Client: The target is a TerB family tellurite resistance protein from a Saprospiraceae bacterium.

Target sequence: MTPYFEMLSESEYQQLKDALALITVYIAGADGSIDKEEMEWAEKVTEIRSYKMTDDLLGFYQELNADFPEKVNTFLKELPTDTNARNAAVESKLAALNPIMAQLDLPVGAHLYKSYITFAHHVAKATGGFLGFFSISPKEKALLGLTMITPIVVEETEEE

Starting binder: LEELLKVLKGKKQDLALVIKEYYFDGEITKAQKDEYIARAKNASSEEAERIFYEFLRRFAGLQ

A model of the two together, with the target as the first chain:
């Protein structure tokens, strides 16, 4: 656990890390199936973020990258096979992040929220094919807002 | 930085992903993101790597 998350229990910290695998299943599975290309792209995004993130999230992504494919596969086995039931289960698990994220320092929480949103957009682009030929399906578009997660936003204006 | 370059396998998608991450982090403008993504999209894999090195020199502190 990195210093930016030391106010959390190990279980709470793990739930925040598990969110990336849950988002992958949620977006990639929006049409009822999860294809290999979407999974590989999500793994690539997570790997790149383990080398390039804001200082507060770099260690977080390094830790979750270590077992990201395993976590995705675990959730695929544990979650319902019915698409509506699976979506509801993922939405419930992501909503449980709200009280956890509220414990973070505001800038860290805002960065984490943004990283979840941008991660979802990356996964959705993979479902539309190759870069430059991309379209997001209506079902994926509806899920990209991650509306079960309360937005955490910080003004970019410096306050003194 | 060296590890990031190793992760990139010369694929345009991977380079575009990194460029978008710089935009999301507020390190480049939308116009800069769109310029570099368009250049990478139209390039061969070899050209795309050269474009990415140029990008890193301008925005990531590479010499």
């Amino acid at each position: 656990m990195t210093p930016y998350f030391e106010m959390l229990s190990e279980s709470e910290y793990q739930q925040l890390k598990d969110a990336l695998a849950l988002i992958t299943v949620y977006i990639a599975g929006a049409d009822g199936s999860i294809d290999k290309e979407e999974m590989e792209w999500a793994e690539k995004v997570t790997e790149i973020r383990s080398y390039k993130m804001t200082d507060d999230l770099l260690g977080f992504y390094q830790e979750l990258n270590a077992d990201f494919p395993e976590k995705v596969n675990t959730f695929l086995k544990e979650l319902p096979t019915d698409t509506n039931a699976r979506n509801a289960a993922v939405e419930s698990k992501l909503a449980a992040l709200n009280p956890i994220m509220a414990q973070l320092d505001l800038p860290v929480g805002a960065h984490l929220y943004k990283s979840y949103i941008t991660f979802a957009h990356h996964v959705a682009k993979a479902t539309g094919g190759f870069l430059g030929f991309f379209s997001i399906s209506p079902k994926e578009k509806a899920l990209l807002g991650l509306t079960m997660i309360t937005p955490i936003v910080v003004e970019e204006t410096e306050e003194e | 930085l060296e590890e990031l370059l190793k992760v990139l396998k010369g694929k345009k998608q991977d380079l575009a992903l990194v460029i978008k991450e710089y935009y999301f982090d507020g390190e480049i403008t939308k116009a800069q993101k769109d310029e570099y993504i368009a250049r990478a999209k139209n390039a061969s894999s070899e050209e795309a790597e050269r474009i990415f090195y140029e990008f890193l020199r301008r925005f990531a502190g590479l010499q």

Consultant: All structures and binding outcomes here are predicted, not measured.

Client: If L4D+K20R were the only change to the starting binder, would predicted binding stay the same?

Consultant: No, it would decrease. Neither sequence docks convincingly, so no contacts explain the drop. The starting binder remains the template, our best design so far.

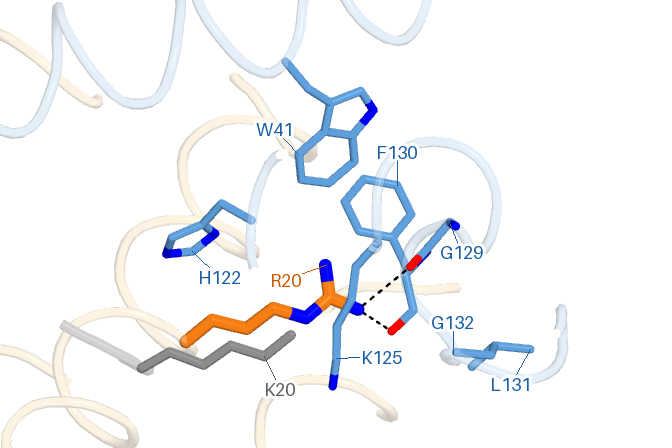
K20R near target H122 and K125, with the old side chain gray, the new one orange and target residues blue. Each close-up shows one of several predicted models, with close polar atoms joined by dashes; the text counts only contacts that most of the models share.

Client: How would you classify the predicted effect of E21R+F24L on binding?

Consultant: Decreased. These helix 2 substitutions reverse a charge and remove a ring, but the binder's placement is still too uncertain to say which matters.

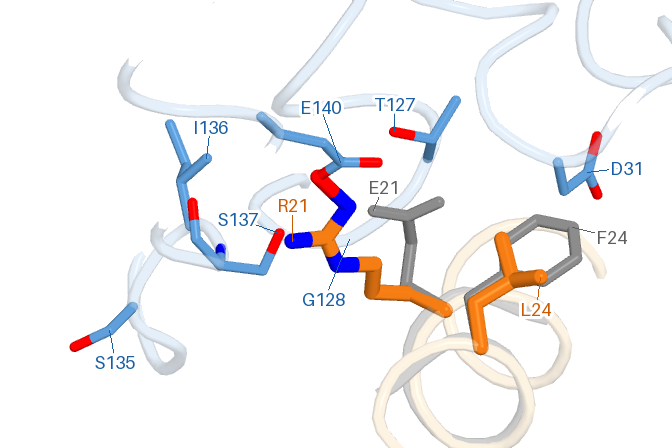
E21R+F24L near target D31, S137 and E140, with the old binder laid onto the new pose.

Client: Is D14Y+D25W predicted to bind worse than the template?

Consultant: No, better, and helix 2 now has a defined position. Binder Y14 lies against target W41 and K44, while binder W25 meets target M53, T54, H111, K114 and S115. Aromatic rings offer broad surfaces to bury, which short, charged aspartates cannot. That probably anchors the helix, though the two share the credit. This becomes the template.

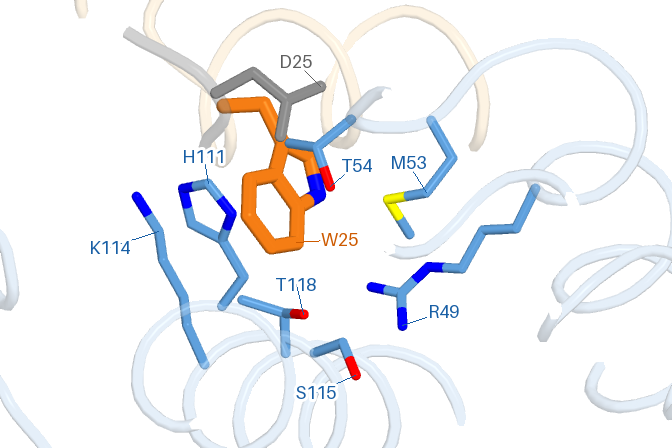
D25W among target M53, T54, H111, K114 and S115.

Client: Would E3Q+Q13M+E21R+I37F leave predicted binding unchanged?

Consultant: No, it would fall sharply, with no reliable pose left. In the template, binder E3 touches target Y51, binder Q13 touches target W41, and binder I37 has no lasting contact. Binder E21 forms a salt bridge with target R49 and a hydrogen bond to target H122. Arginine there would face a like charge, making it the main suspect among the four.

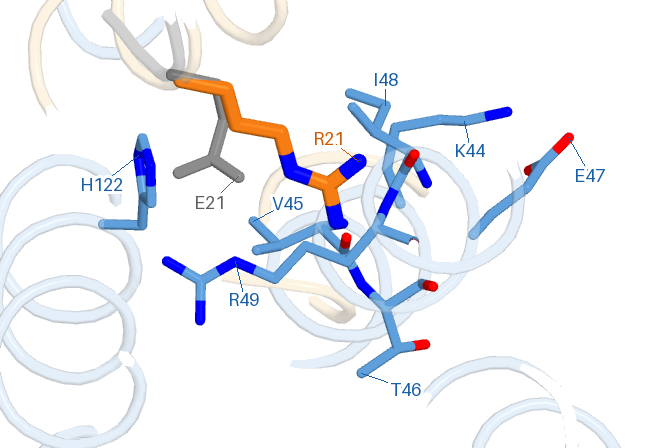
E21R near target R49 and H122, with the variant laid onto the template's pose.

Client: What is the predicted effect of E21F+F24L?

Consultant: A large decrease, and the docking becomes uncertain. Phenylalanine can replace neither the salt bridge nor the hydrogen bond of binder E21. Binder F24 also gives up a ring that rests on target T118 and H122, so either substitution could contribute.

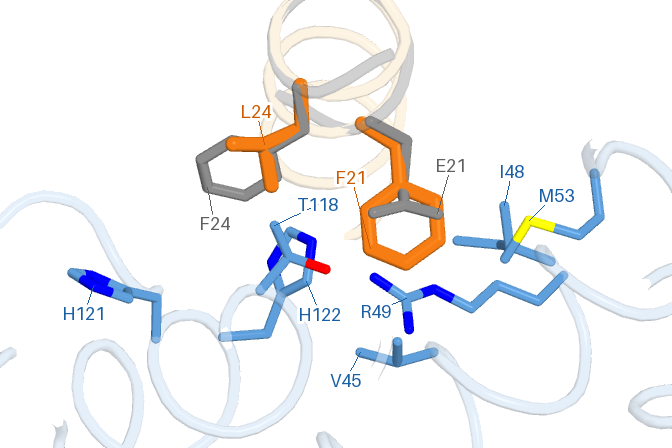
E21F+F24L near target R49, T118 and H122, with the variant overlaid on the template's pose.

Client: Is E3A+E21G worse in the predictions?

Consultant: Yes, far worse, with no settled pose. Alanine shortens the binder side chain beside target Y51. Glycine removes the carboxylate that engages target R49 and H122, and it also tends to destabilize helices.

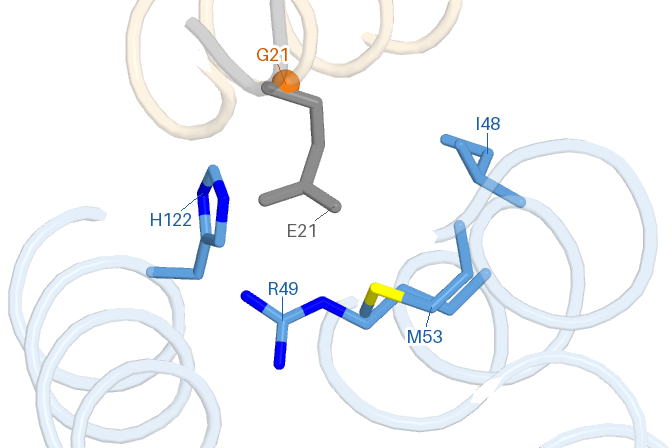
E21G near target R49 and H122, with the variant superimposed on the template's pose.

Client: With V18K alone, would predicted binding stay the same?

Consultant: No, it would drop steeply. Binder V18, on helix 2, sits against target I48, and with lysine the binder loses its defined placement. A long, positive side chain probably fits poorly against that hydrophobic residue, especially with target K52 nearby.

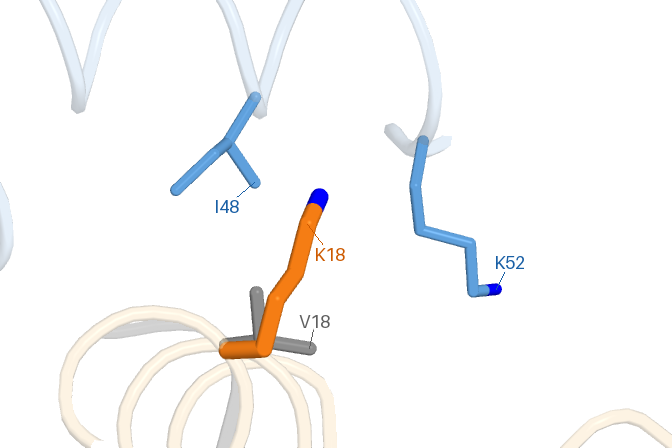
V18K near target I48 and K52, with the variant laid onto the template's pose.

Client: How would you classify E3A+L17V?

Consultant: Predicted binding is essentially unchanged, so the template stays. Binder A3 still touches target Y51. On helix 2, valine keeps leucine's contacts with target W41, V45 and I48 but no longer reaches K44 or H122, so the hydrophobic center of that patch seems to matter most. Tolerance of E3A here also points to E21G as the cause of the earlier loss.

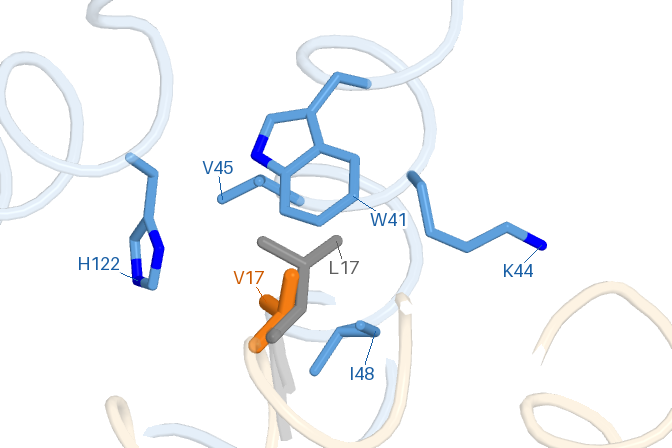
L17V beside target W41, K44, V45, I48 and H122.

Client: Is E21K+E27Q expected to bind worse?

Consultant: Yes, much worse, and it has no dependable pose. Two salt bridges are given up: binder E21 with target R49, and binder loop residue E27 with target K52. Their shares cannot be separated, but every variant replacing E21 has fared worse, suggesting this basic patch needs an acidic partner.

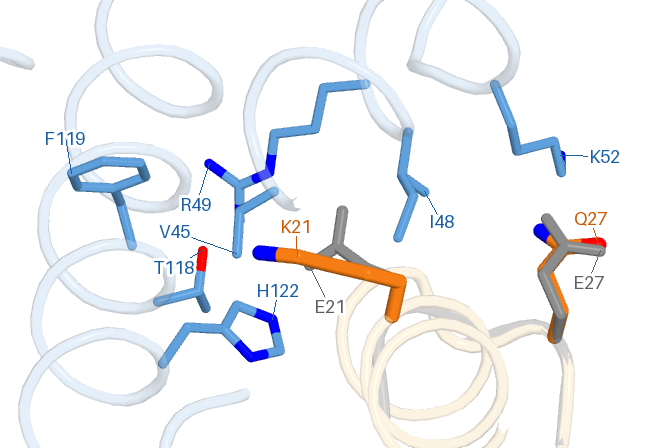
E21K+E27Q near target R49, K52 and H122, with the variant overlaid on the template's pose.

Client: Would predicted binding stay the same with K20R+F24H?

Consultant: Yes, about the same. Like the lysine, binder R20 touches target H122 and sits near positive K125, but it adds packing with K125 and a hydrogen bond to the backbone of target G132. Binder H24 loses target H122 while keeping T118 and the backbone hydrogen bond to K114. Gains and losses may cancel.

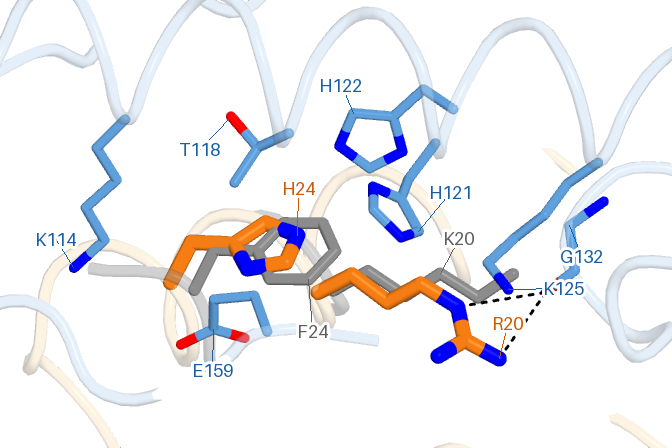
K20R+F24H near target K114, T118, H122, K125 and G132.

Client: And the predicted effect of K20R+F24M?

Consultant: About unchanged, so neither pair is kept. Flexible methionine preserves phenylalanine's contacts with target K114, T118 and H122, suggesting that binder position 24 needs no ring. Binder R20 again bonds to target G132, but leaves H122 and still faces the like charge of K125.

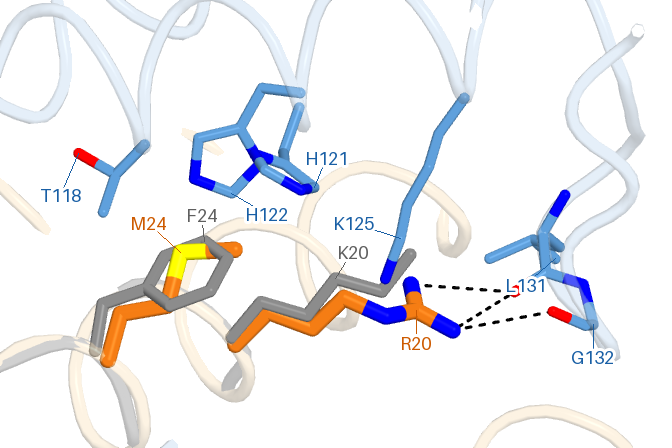
K20R+F24M near target T118, H122, K125 and G132.

Client: Is A40V predicted to be worse?

Consultant: No, it's better, and becomes the template. Neither residue at this helix 3 position makes steady contact with the target. Elsewhere, binder L4 replaces V7 against target I48, V7 gains target E47 and a backbone hydrogen bond to K44, and binder L17 loses target K44. The larger valine may adjust how the binder's helices pack together, an indirect effect.

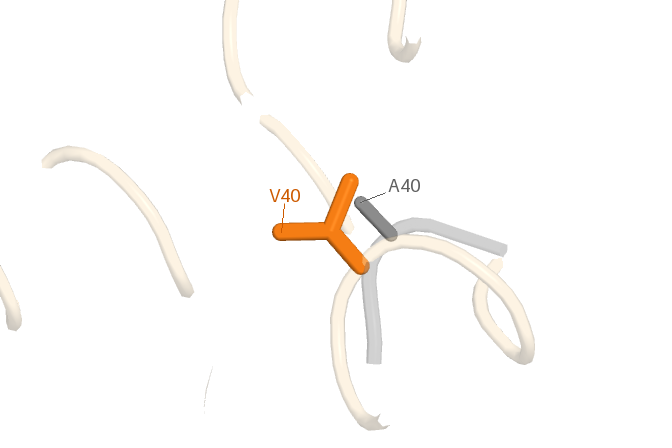
A40V, with no target residue close enough to be drawn.

Client: Would Q13K+I37A leave predicted binding as it is?

Consultant: No, it would decrease. Binder Q13, on helix 2, touches target W41 and F130, whereas lysine keeps only W41. Binder position 37 stays off the interface, though alanine could weaken the binder's own packing. Either substitution might be responsible.

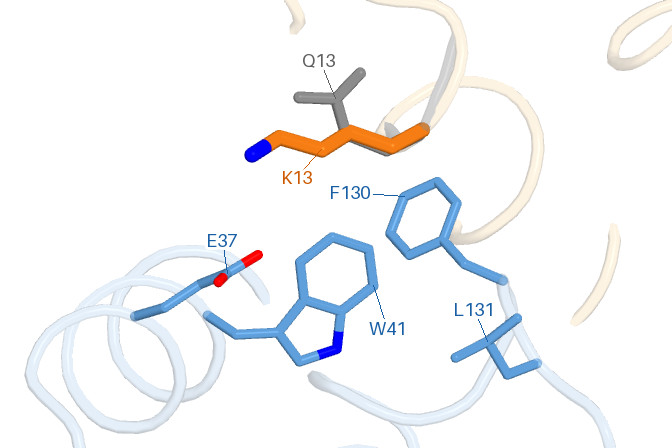
Q13K near target E37, W41, F130 and L131.

Client: How would you classify L4R+V7S+F24M+E27D?

Consultant: A large predicted decrease, with no clear docking. On helix 1, binder L4 covers target I48 and Y51, and binder V7 lies against target K44, E47 and Y51. Charged arginine and small, polar serine probably suit that surface poorly. Aspartate may also be too short to keep binder E27's salt bridge with target K52. F24M, tolerated earlier, is the least likely cause.

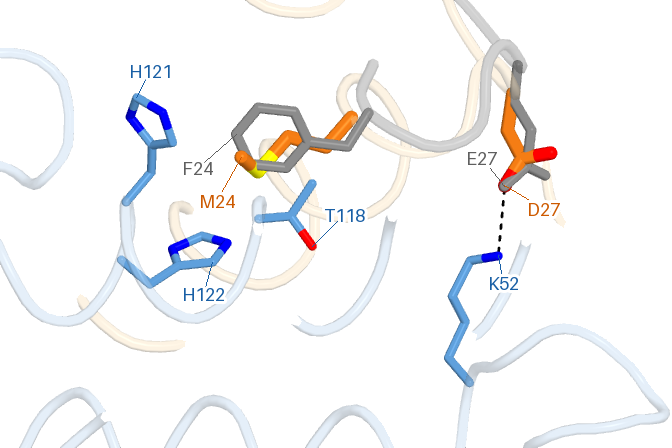
F24M+E27D near target K52, T118, H121 and H122.

Client: Does L1M+Q13E fare worse in the predictions?

Consultant: No, better, and it becomes the template. Binder position 1 has no lasting contact before or after. Binder E13 keeps target W41 and loses F130, just as lysine did, so that loss alone cannot account for the Q13K variant's decline. The contacts do not explain this gain.

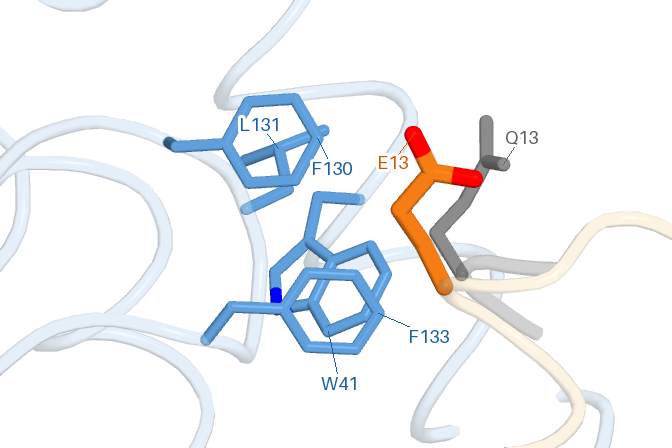
Q13E near target W41, F130, L131 and F133.

Client: With L8F+K20E+Y22F+F24L, would predicted binding stay the same?

Consultant: No, it would increase, and all four are kept. Binder E20 still touches target H122 and turns a like-charge pairing with K125 into a salt bridge, the most plausible source of the gain, though it is not isolated. Binder F8 loses leucine's contact with target I48, and binder F22 stays against target K52. Binder L24 keeps target T118 and the backbone bond to K114 but releases H121 and H122. Its tolerance here points to E21F as the trouble in E21F+F24L.

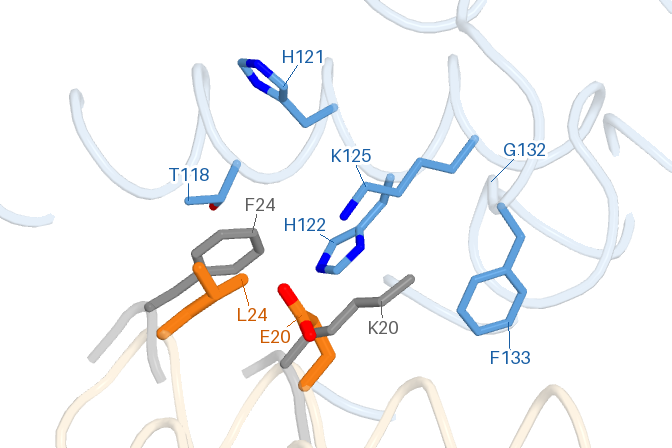
K20E+F24L near target T118, H121, H122 and K125.

Client: Which design is best overall?

Consultant: That last variant, with a confidently modelled interface and far better predicted binding than the start. It carries L1M+L8F+Q13E+D14Y+K20E+Y22F+F24L+D25W+A40V.

Final binder: MEELLKVFKGKKEYLALVIEEFYLWGEITKAQKDEYIARVKNASSEEAERIFYEFLRRFAGLQ

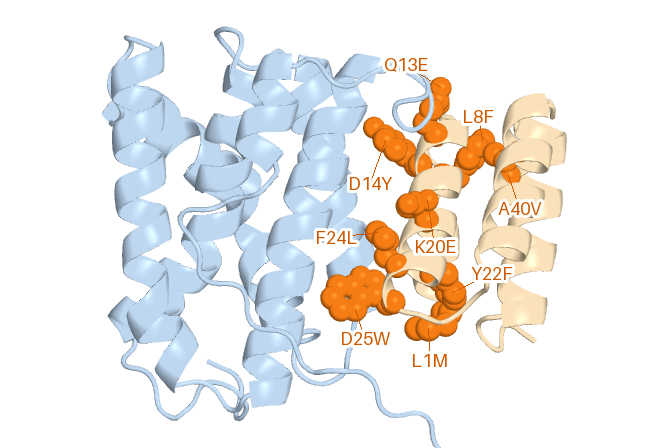
The final complex, with the target pale blue, the binder pale orange and side chains that differ from the start as orange spheres.

Client: What does this target want from a binder?

Consultant: The predictions favor an interface built on helix 2, combining hydrophobic anchors with acidic side chains. Binder Y14 covers target W41 and K44, and binder W25 fills the site around target M53, H111 and K114. Between them, binder positions 17 and 18 favor aliphatic residues against target I48, with leucine or valine serving at 17.

Binder E21, paired with target R49 and H122, is the best-supported charge requirement. Binder glutamates at 20 and 27 complement target K125 and K52. Binder L4 and V7 add hydrophobic cover over target Y51, and valine at binder position 40 helps from outside the interface. Binder positions 3 and 24 are more forgiving.

The predictions argue against replacing binder E21, putting lysine at 18, or making 4 and 7 polar while shortening E27.